Reshaping a minibinder against a Streptomyces PRC-barrel protein

The starting design was a 77-residue minibinder that rested its first and third helices on strands and loops of the target, a PRC-barrel domain-containing protein from an unclassified Streptomyces.

Target sequence: MLLSEISGRTVMSAAEATTLGVVDGLVLAPGRGRVAALRLRRTGGSANLLPWSGIRAVGEDAVMAADRDALRRPDGELKPLAEASEDLVGKRLLTDAGTDEGQLADIDFSADSGVVLALRTDSGQYPGTALVGIGSYAAVLRVP

Starting binder: SKKERKEKVEAMLRELFEIFKENEVLEGATAEELEALSFDEDFEVTDDGELEVKEGSSEVARRLGEVLRRYIEIHMN

Predicted structure:
């Protein structure tokens, strides 16, 4: 599943049978190699994150959350991750040796597990396990 | 302006410094050696936007300084 494929997908509540919002991006947990949450827009409030544990299913037409209470504000452990994960597409990729690997173009992740499978650039890709950290100015890769 | 460039470079390098330190990403450095680093004690961003490693800093600080200088070259030039 690509970030570009899930972006713009409707998020629906299973319990209330209502729209909660629209997928706007990913919140990554780089040290764990996983998607920590989906960032949403059009949620009508400050609770705009859908943690991975709150996802019932990732369908072709909609992401299903259990209920409206699955949404979280960007607080606690999610806050720094959400801030670092702003504007992921276009973020510069820097290796742990200081080399420039271009800009992040897309992210491939498992719709079943949330594992980050690959970081895609215009010229290639890196395994999700290479991602060490994300900051406002760059994402840092550990490369062999 | 020089001041604006210096501030941007410093903000960027402080963020990258913390990523390297917290995640132990510098090859050949121990967690203990990285934990001993302090941006303010080991580094200085000059008015020209260059990174200087302060006198008396560890070899790990010098090695990290070399990586951070490459990032300045990539991002600011």
């Amino acid at each position: 599943m690509l970030l570009s494929e899930i972006s713009g997908r409707t998020v629906m509540s299973a319990a209330e049978a209502t729209t909660l919002g629209v997928v706007d991006g990913l919140v990554l947990a780089p040290g764990r190699g996983r998607v920590a949450a989906l960032r949403l827009r059009r949620t009508g409030g400050s609770a705009n994150l859908l943690p991975w544990s709150g996802i019932r299913a990732v369908g072709e037409d909609a992401v299903m959350a259990a209920d409206r209470d699955a949404l979280r504000r960007p607080d606690g452990e999610l806050k720094p991750l959400a801030e670092a994960s702003e504007d992921l597409v276009g973020k510069r990729l820097l290796t742990d040796a200081g080399t420039d690997e271009g800009q992040l173009a897309d992210i491939d992740f498992s719709a079943d597990s949330g594992v980050v499978l690959a970081l895609r650039t215009d010229s290639g890709q890196y395994p999700g396990t290479a991602l060490v950290g994300i900051g406002s100015y760059a994402a840092v890769l550990r490369v062999p | 302006s020089k001041k604006e460039r210096k501030e941007k470079v410093e903000a960027m390098l402080r963020e990258l410094f913390e990523i390297f330190k917290e995640n132990e990403v510098l090859e050949g450095a121990t967690a203990e050696e990285l934990e001993a680093l302090s941006f303010d004690e080991d580094f200085e961003v000059t008015d020209d936007g260059e990174l200087e490693v302060k006198e008396g800093s560890s070899e790990v600080a010098r090695r990290l300084g070399e990586v951070l200088r490459r990032y300045i070259e990539i991002h600011m030039n």

On binder helix 1, Ala11 and Met12 lay against target Tyr137, Glu15 hydrogen-bonded to target Ser136 and Tyr137, and Ile19 and Phe20 covered target Val140. Binder loop residue Val25 touched target Asp96 and Val132, while helix 3 ran along the target from Arg92 to Asp100. All structures and binding outcomes here were computed, and none was measured.

1. N23V/I74R/H75Q was far inferior to the start by the score and could not be docked reliably. Binder Asn23 had made a backbone hydrogen bond to target Arg142, and Ile74 had rested on target Arg92 and Leu94. A new arginine there might be repelled by Arg92, though the edits were not separated.

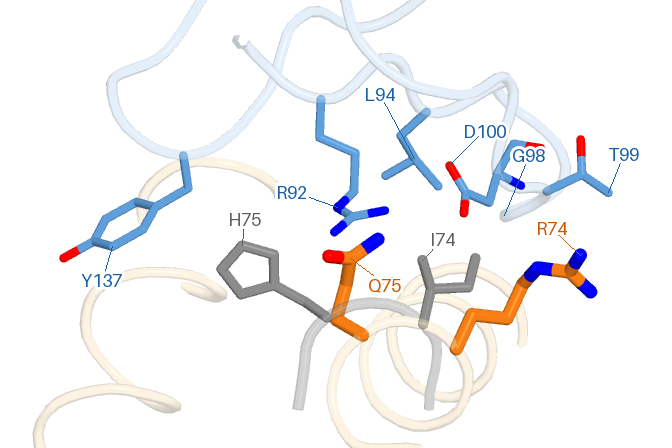
I74R/H75Q overlaid on the earlier pose near target Arg92, Leu94 and Asp100, with old side chains gray, new ones orange and target residues blue. In every panel, a dashed line is a polar contact in that particular model; the text goes by what most predictions agree on, which may be fewer bonds.

2. H75L gave a large predicted gain and became the current lead. On helix 3, histidine had only grazed target Arg92 and Tyr137, whereas leucine settled against target Arg92, Leu94 and Ala138. Covering this largely nonpolar patch apparently outweighed losing binder Ala11's packing and Glu15's hydrogen bond with target Tyr137.

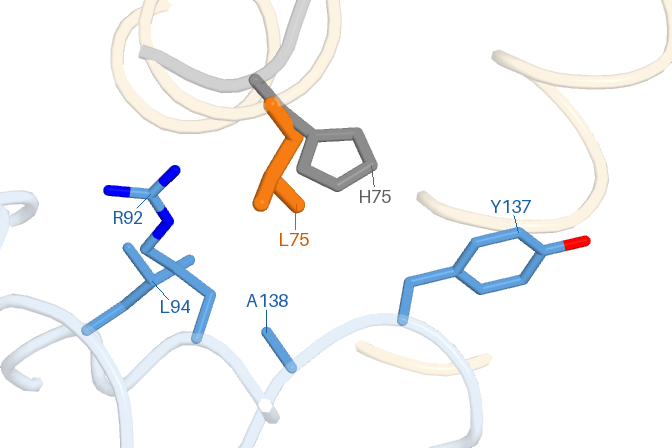
H75L beside target Arg92, Leu94, Tyr137 and Ala138.

3. With R70L/L75W, predicted binding was sharply reduced, and no dependable complex emerged. Binder Arg70 had hydrogen-bonded to the backbone of target Ala97, which a leucine side chain cannot do. Tryptophan may also have been too bulky for Leu75's site.

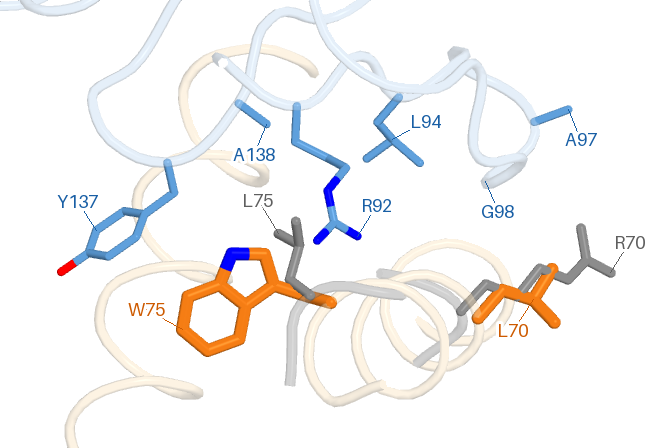
R70L/L75W near target Arg92, Leu94, Ala97 and Gly98.

4. E10D/N23K/E27K was a predicted loss. Binder position 10 had no steady contact either way, Lys23 met target Val132 as asparagine had, and Lys27 newly brushed target Pro144. These contacts do not explain the decline.

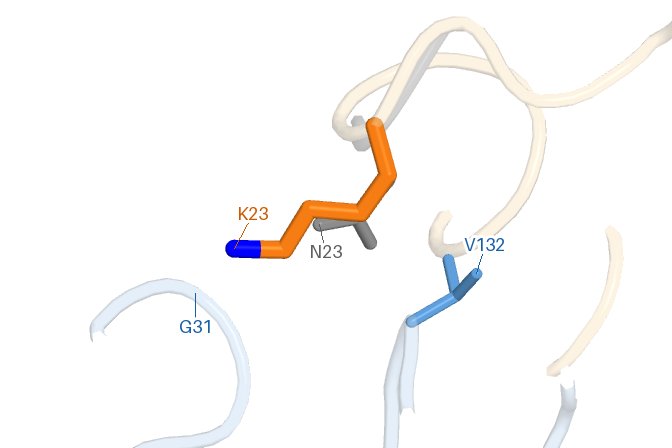
N23K with target Gly31 and Val132.

5. I19S was predicted to destabilize the complex severely, leaving the binder's placement uncertain. On helix 1, isoleucine had covered target strand residues Gly133 and Val140. Small, polar serine probably could not supply that hydrophobic packing.

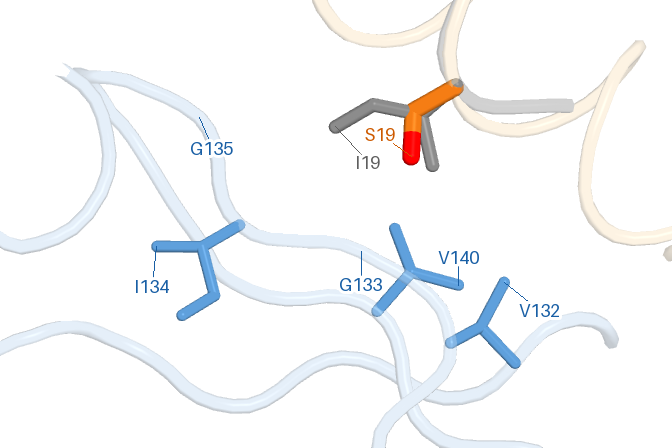
I19S superimposed on the earlier pose by target Gly133 and Val140.

6. E15H/N23F/Y71I was expected to hurt greatly and gave no trustworthy arrangement. In the current lead, Glu15 hydrogen-bonded to target Ser136, Asn23 touched target Val132, and Tyr71 lay on target Leu94 and Gly98 while bonding to the Thr95 backbone. Polar anchors on both helices may have gone at once.

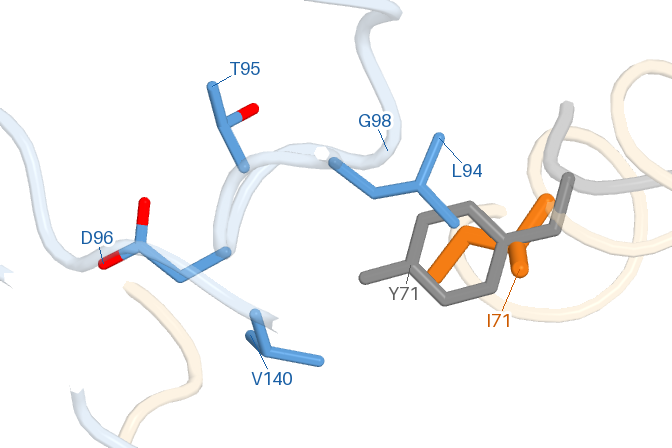
Y71I among target Leu94, Thr95 and Gly98.

7. V25L/Y71F/I74L produced a large predicted loss. Binder Phe71 retained the ring contacts but had no hydroxyl for target Thr95, Leu74 lacked isoleucine's contact with target Leu94, and binder Val67 and Arg70 lost their packing on target Ala97 and Gly98. New contacts, including Leu25 against target Arg142, apparently could not offset a looser helix 3.

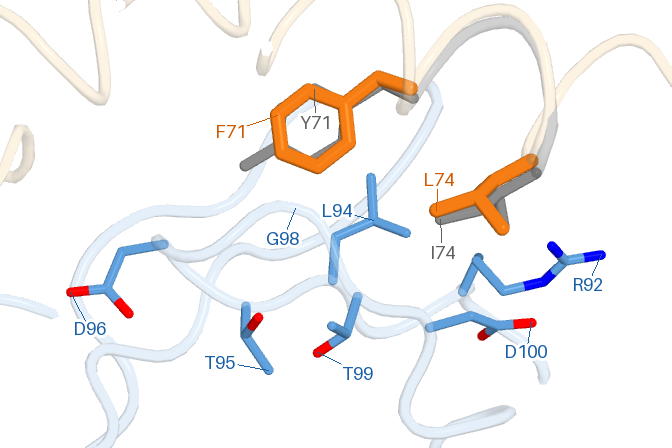
Y71F/I74L facing target Arg92, Leu94, Thr95 and Asp100.

8. L16E/R70K was much inferior by the score, with no well-defined binding position. Binder Leu16 had lightly touched target Ala138 and Val140, a nonpolar setting likely to disfavor glutamate. Lysine kept Arg70's charge but may not have reproduced its bond to target Ala97.

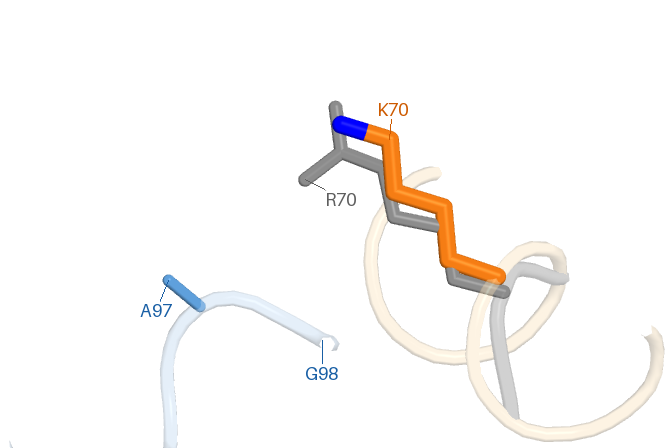
R70K laid over the earlier pose at target Ala97 and Gly98.

9. Predicted binding was greatly reduced by A11L/M12Q, and the docking was unreliable. Binder Met12 had leaned on target Tyr137, which Ala11 scarcely reached. Glutamine may suit that aromatic ring less well, or leucine may have crowded it.

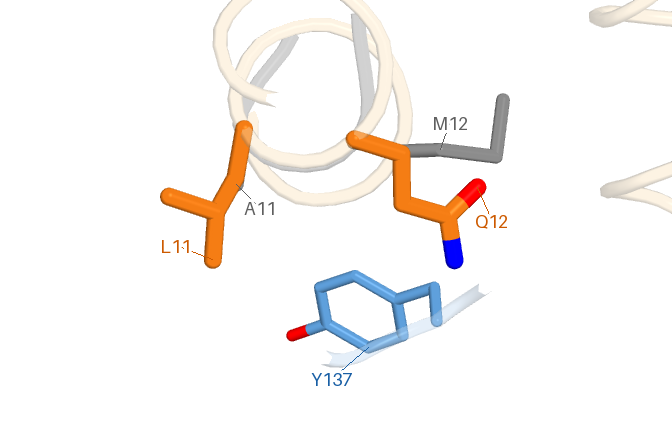
A11L/M12Q next to target Tyr137.

10. L16E/N23T/L75I was predicted to be strongly destabilizing and could not be placed with confidence. It again put a charge near target Ala138 and Val140. Threonine and isoleucine also branch close to the backbone, which might have disturbed the helices where they met target Val132 and Leu94.

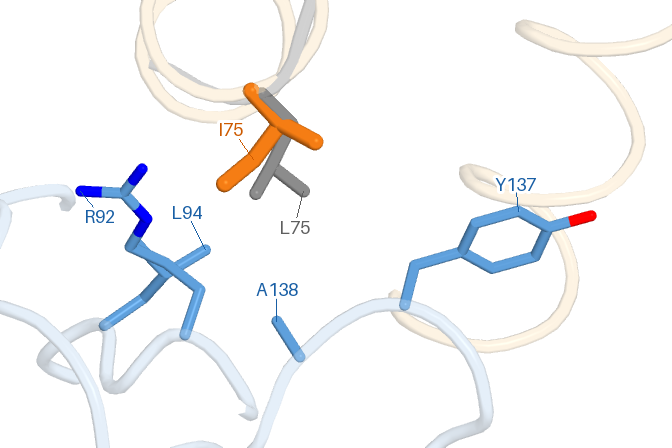
L75I overlaid on the earlier pose near target Arg92, Leu94 and Ala138.

11. I19T/Y71F brought a steep predicted loss and an uncertain complex. Threonine offered less nonpolar surface for target Gly133 and Val140, and phenylalanine lacked the hydroxyl that had bonded to target Thr95. Either could have been responsible.

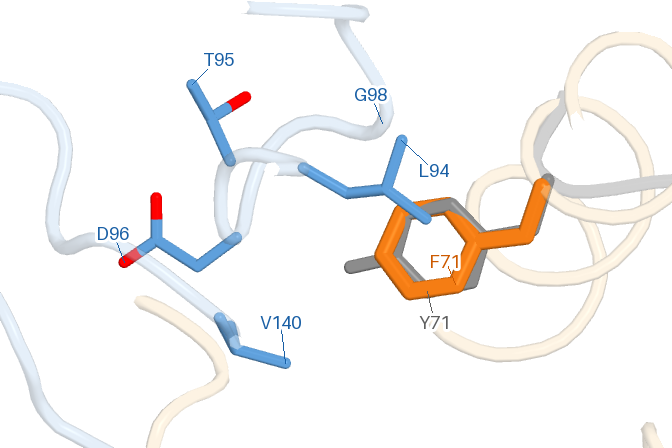
Y71F with target Leu94, Thr95 and Gly98.

12. M12L/E15R/I19A was expected to hurt badly, and no convincing pose was found. These helix 1 positions had contacted target Tyr137, Ser136 and Val140, respectively. Swapping a hydrogen-bond acceptor for a donor at 15 and shrinking 19 are both plausible causes.

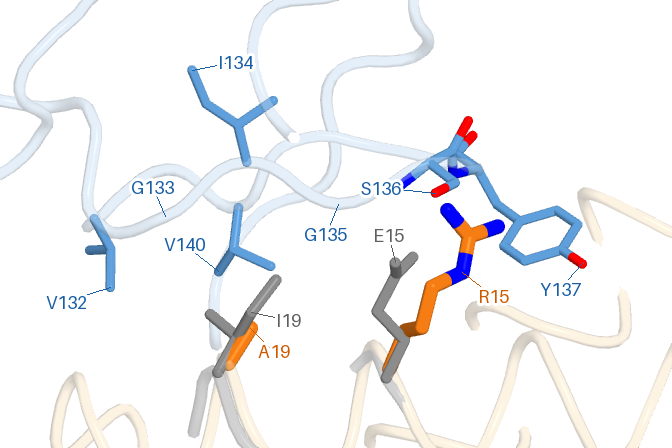
E15R/I19A on the earlier pose beside target Gly133, Ser136 and Val140.

13. L16F/E27K improved predicted binding and became the current lead, retaining H75L. Where leucine had made only glancing contact, binder Phe16 pressed against target Tyr137, Ala138 and Val140. Loop residue Lys27 just reached target Asp96, and some packing elsewhere was lost. The ring's broader coverage seems the likelier benefit, but neither edit was tested alone.

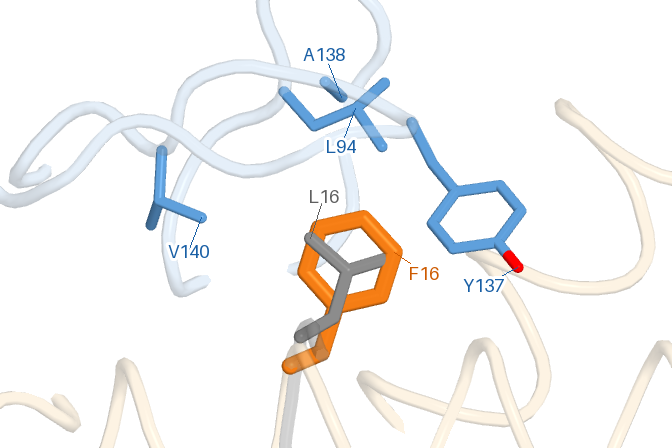
L16F among target Leu94, Tyr137, Ala138 and Val140.

14. By the score, E15L/L26M/I74V was far inferior to the current lead, and its placement was unresolved. Leucine could not replace binder Glu15's hydrogen bonds to target Ser136, and valine would reach less far toward target Leu94 and Asp100. Binder Leu26 had hardly touched the target.

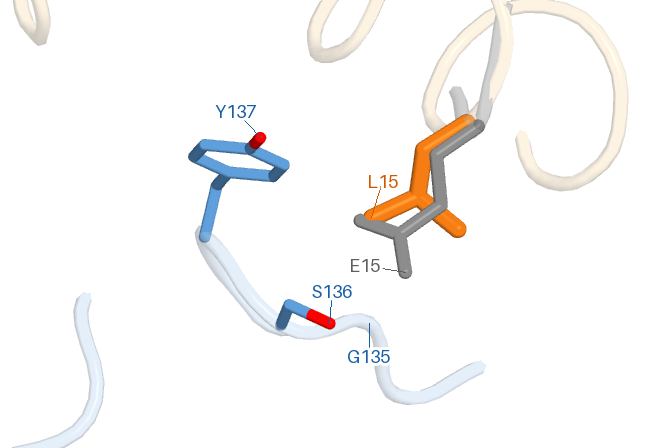
E15L superimposed on the earlier pose at target Gly135, Ser136 and Tyr137.

15. L26M/V67K/Y71F was predicted to destabilize the complex greatly. Binder Lys67 traded valine's packing on target Asp96 and Ala97 for a hydrogen bond to the Asp96 backbone, and Met26 made no lasting contact. Phe71 gained target Val140 but lost the Thr95 bond. The new contacts were apparently worth less than the old.

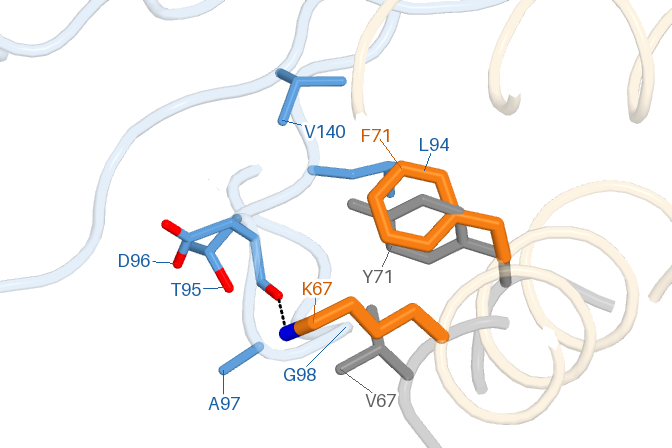
V67K/Y71F along target Leu94, Thr95, Asp96 and Ala97.

16. E24F/L75E gave a heavy predicted loss, and the binder docked differently. Its previously free position 24 now met target Arg34, Gly114 and Val115, while position 75 left target Arg92 and Leu94 for Pro127 and Thr129. A charge may have been unwelcome beside Leu94, or the new ring may have favored another surface.

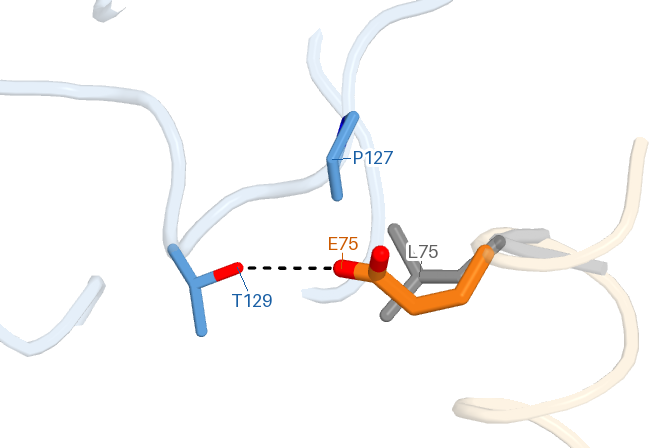
L75E near target Pro127 and Thr129, with the old binder laid onto the new pose.

17. E15S alone sharply reduced predicted binding. Serine still touched target Tyr137 but lost glutamate's packing on target Gly135 and Ser136 and its hydrogen bonds to Ser136. Polarity alone seems insufficient here without the reach of the carboxylate.

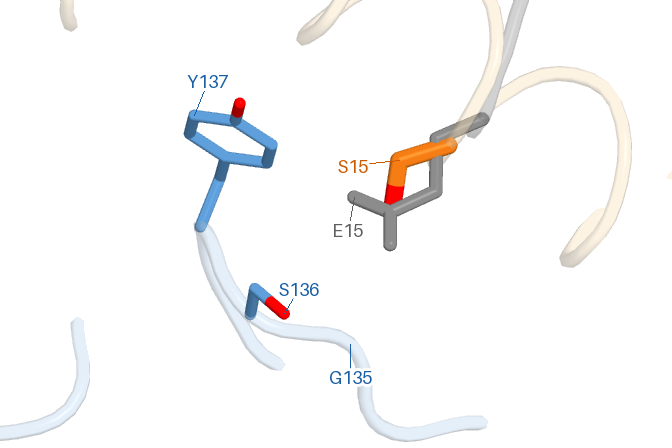
E15S beside target Gly135, Ser136 and Tyr137.

18. K8V/R70I was expected to hurt. Binder position 8 still skimmed target Tyr137, and position 70 still lay on target Gly98, so the direct contacts explain little. Elsewhere, binder Glu15 and Val67 lost packing on target Tyr137 and Asp96, respectively, perhaps reflecting a small shift.

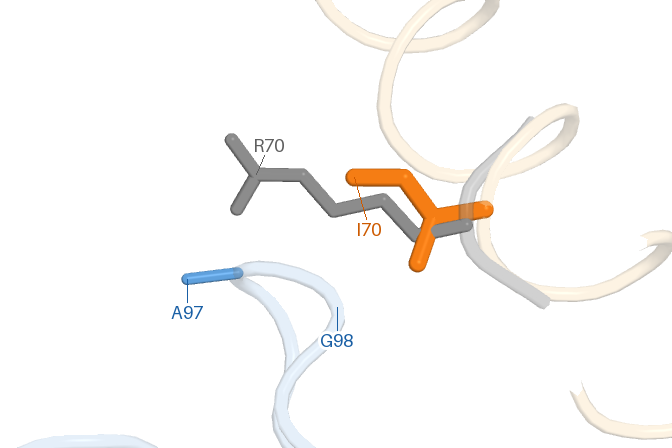
R70I by target Ala97 and Gly98.

19. E24Q/V25I/E55P was superior by the score and became the current lead. In the loop after helix 1, Gln24 gained a hydrogen bond from its backbone to target Arg142, and Ile25 added target Val140 to valine's contacts. Binder Lys27 now bonded to the backbone of target Val143 and Pro144, although Ile19 left Val140. Position 55 remained without steady contact. A closer-fitting loop may explain the gain, but no edit was isolated.

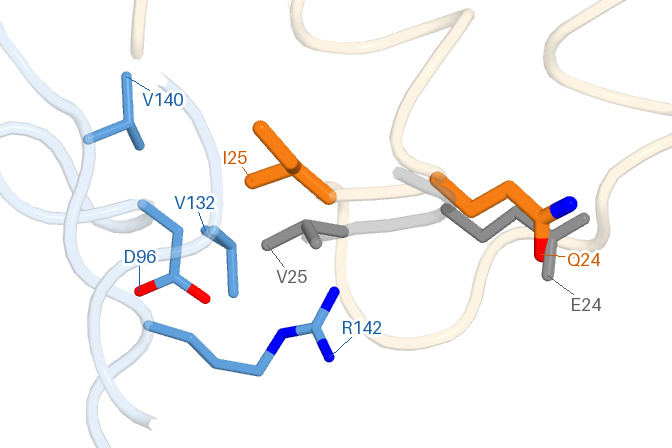
E24Q/V25I with target Asp96, Val132, Val140 and Arg142.

The best design overall was design 19, carrying L16F/E24Q/V25I/E27K/E55P/H75L. It was far superior to the start by the score, with a confidently predicted interface.

Final binder: SKKERKEKVEAMLREFFEIFKENQILKGATAEELEALSFDEDFEVTDDGELEVKPGSSEVARRLGEVLRRYIEILMN

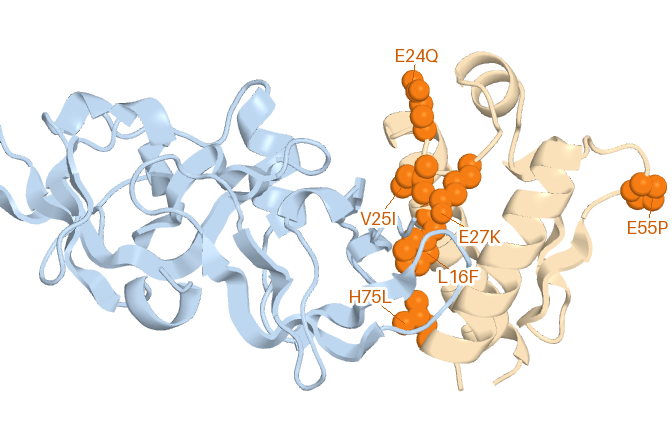
The whole final complex, with the target pale blue, the binder pale orange and side chains that differ from the start as orange spheres.

For this target, the predictions favor nonpolar cover over Leu94, Ala138 and Val140, bordered by hydrogen bonds. The clearest evidence, from single edits to the binder, supports leucine at 75, glutamate at 15 to reach target Ser136, and isoleucine over serine at 19, although Ile19's direct contacts later faded.

Combined edits gave more tentative support to an aromatic ring at binder position 16, methionine at 12 against target Tyr137, and a loop with hydrophobic Ile25 and positive Lys27, which ended up in a salt bridge with target Asp96. On helix 3, the predictions favor keeping Val67 and Ile74 for packing, and Arg70 and Tyr71 for bonds to the target backbone. Every design lacking Tyr71 was a large predicted loss, though each had other edits too. The predictions argue against shortening 15, making 19 small or polar, and, less certainly, putting acidic side chains at 16 or 75.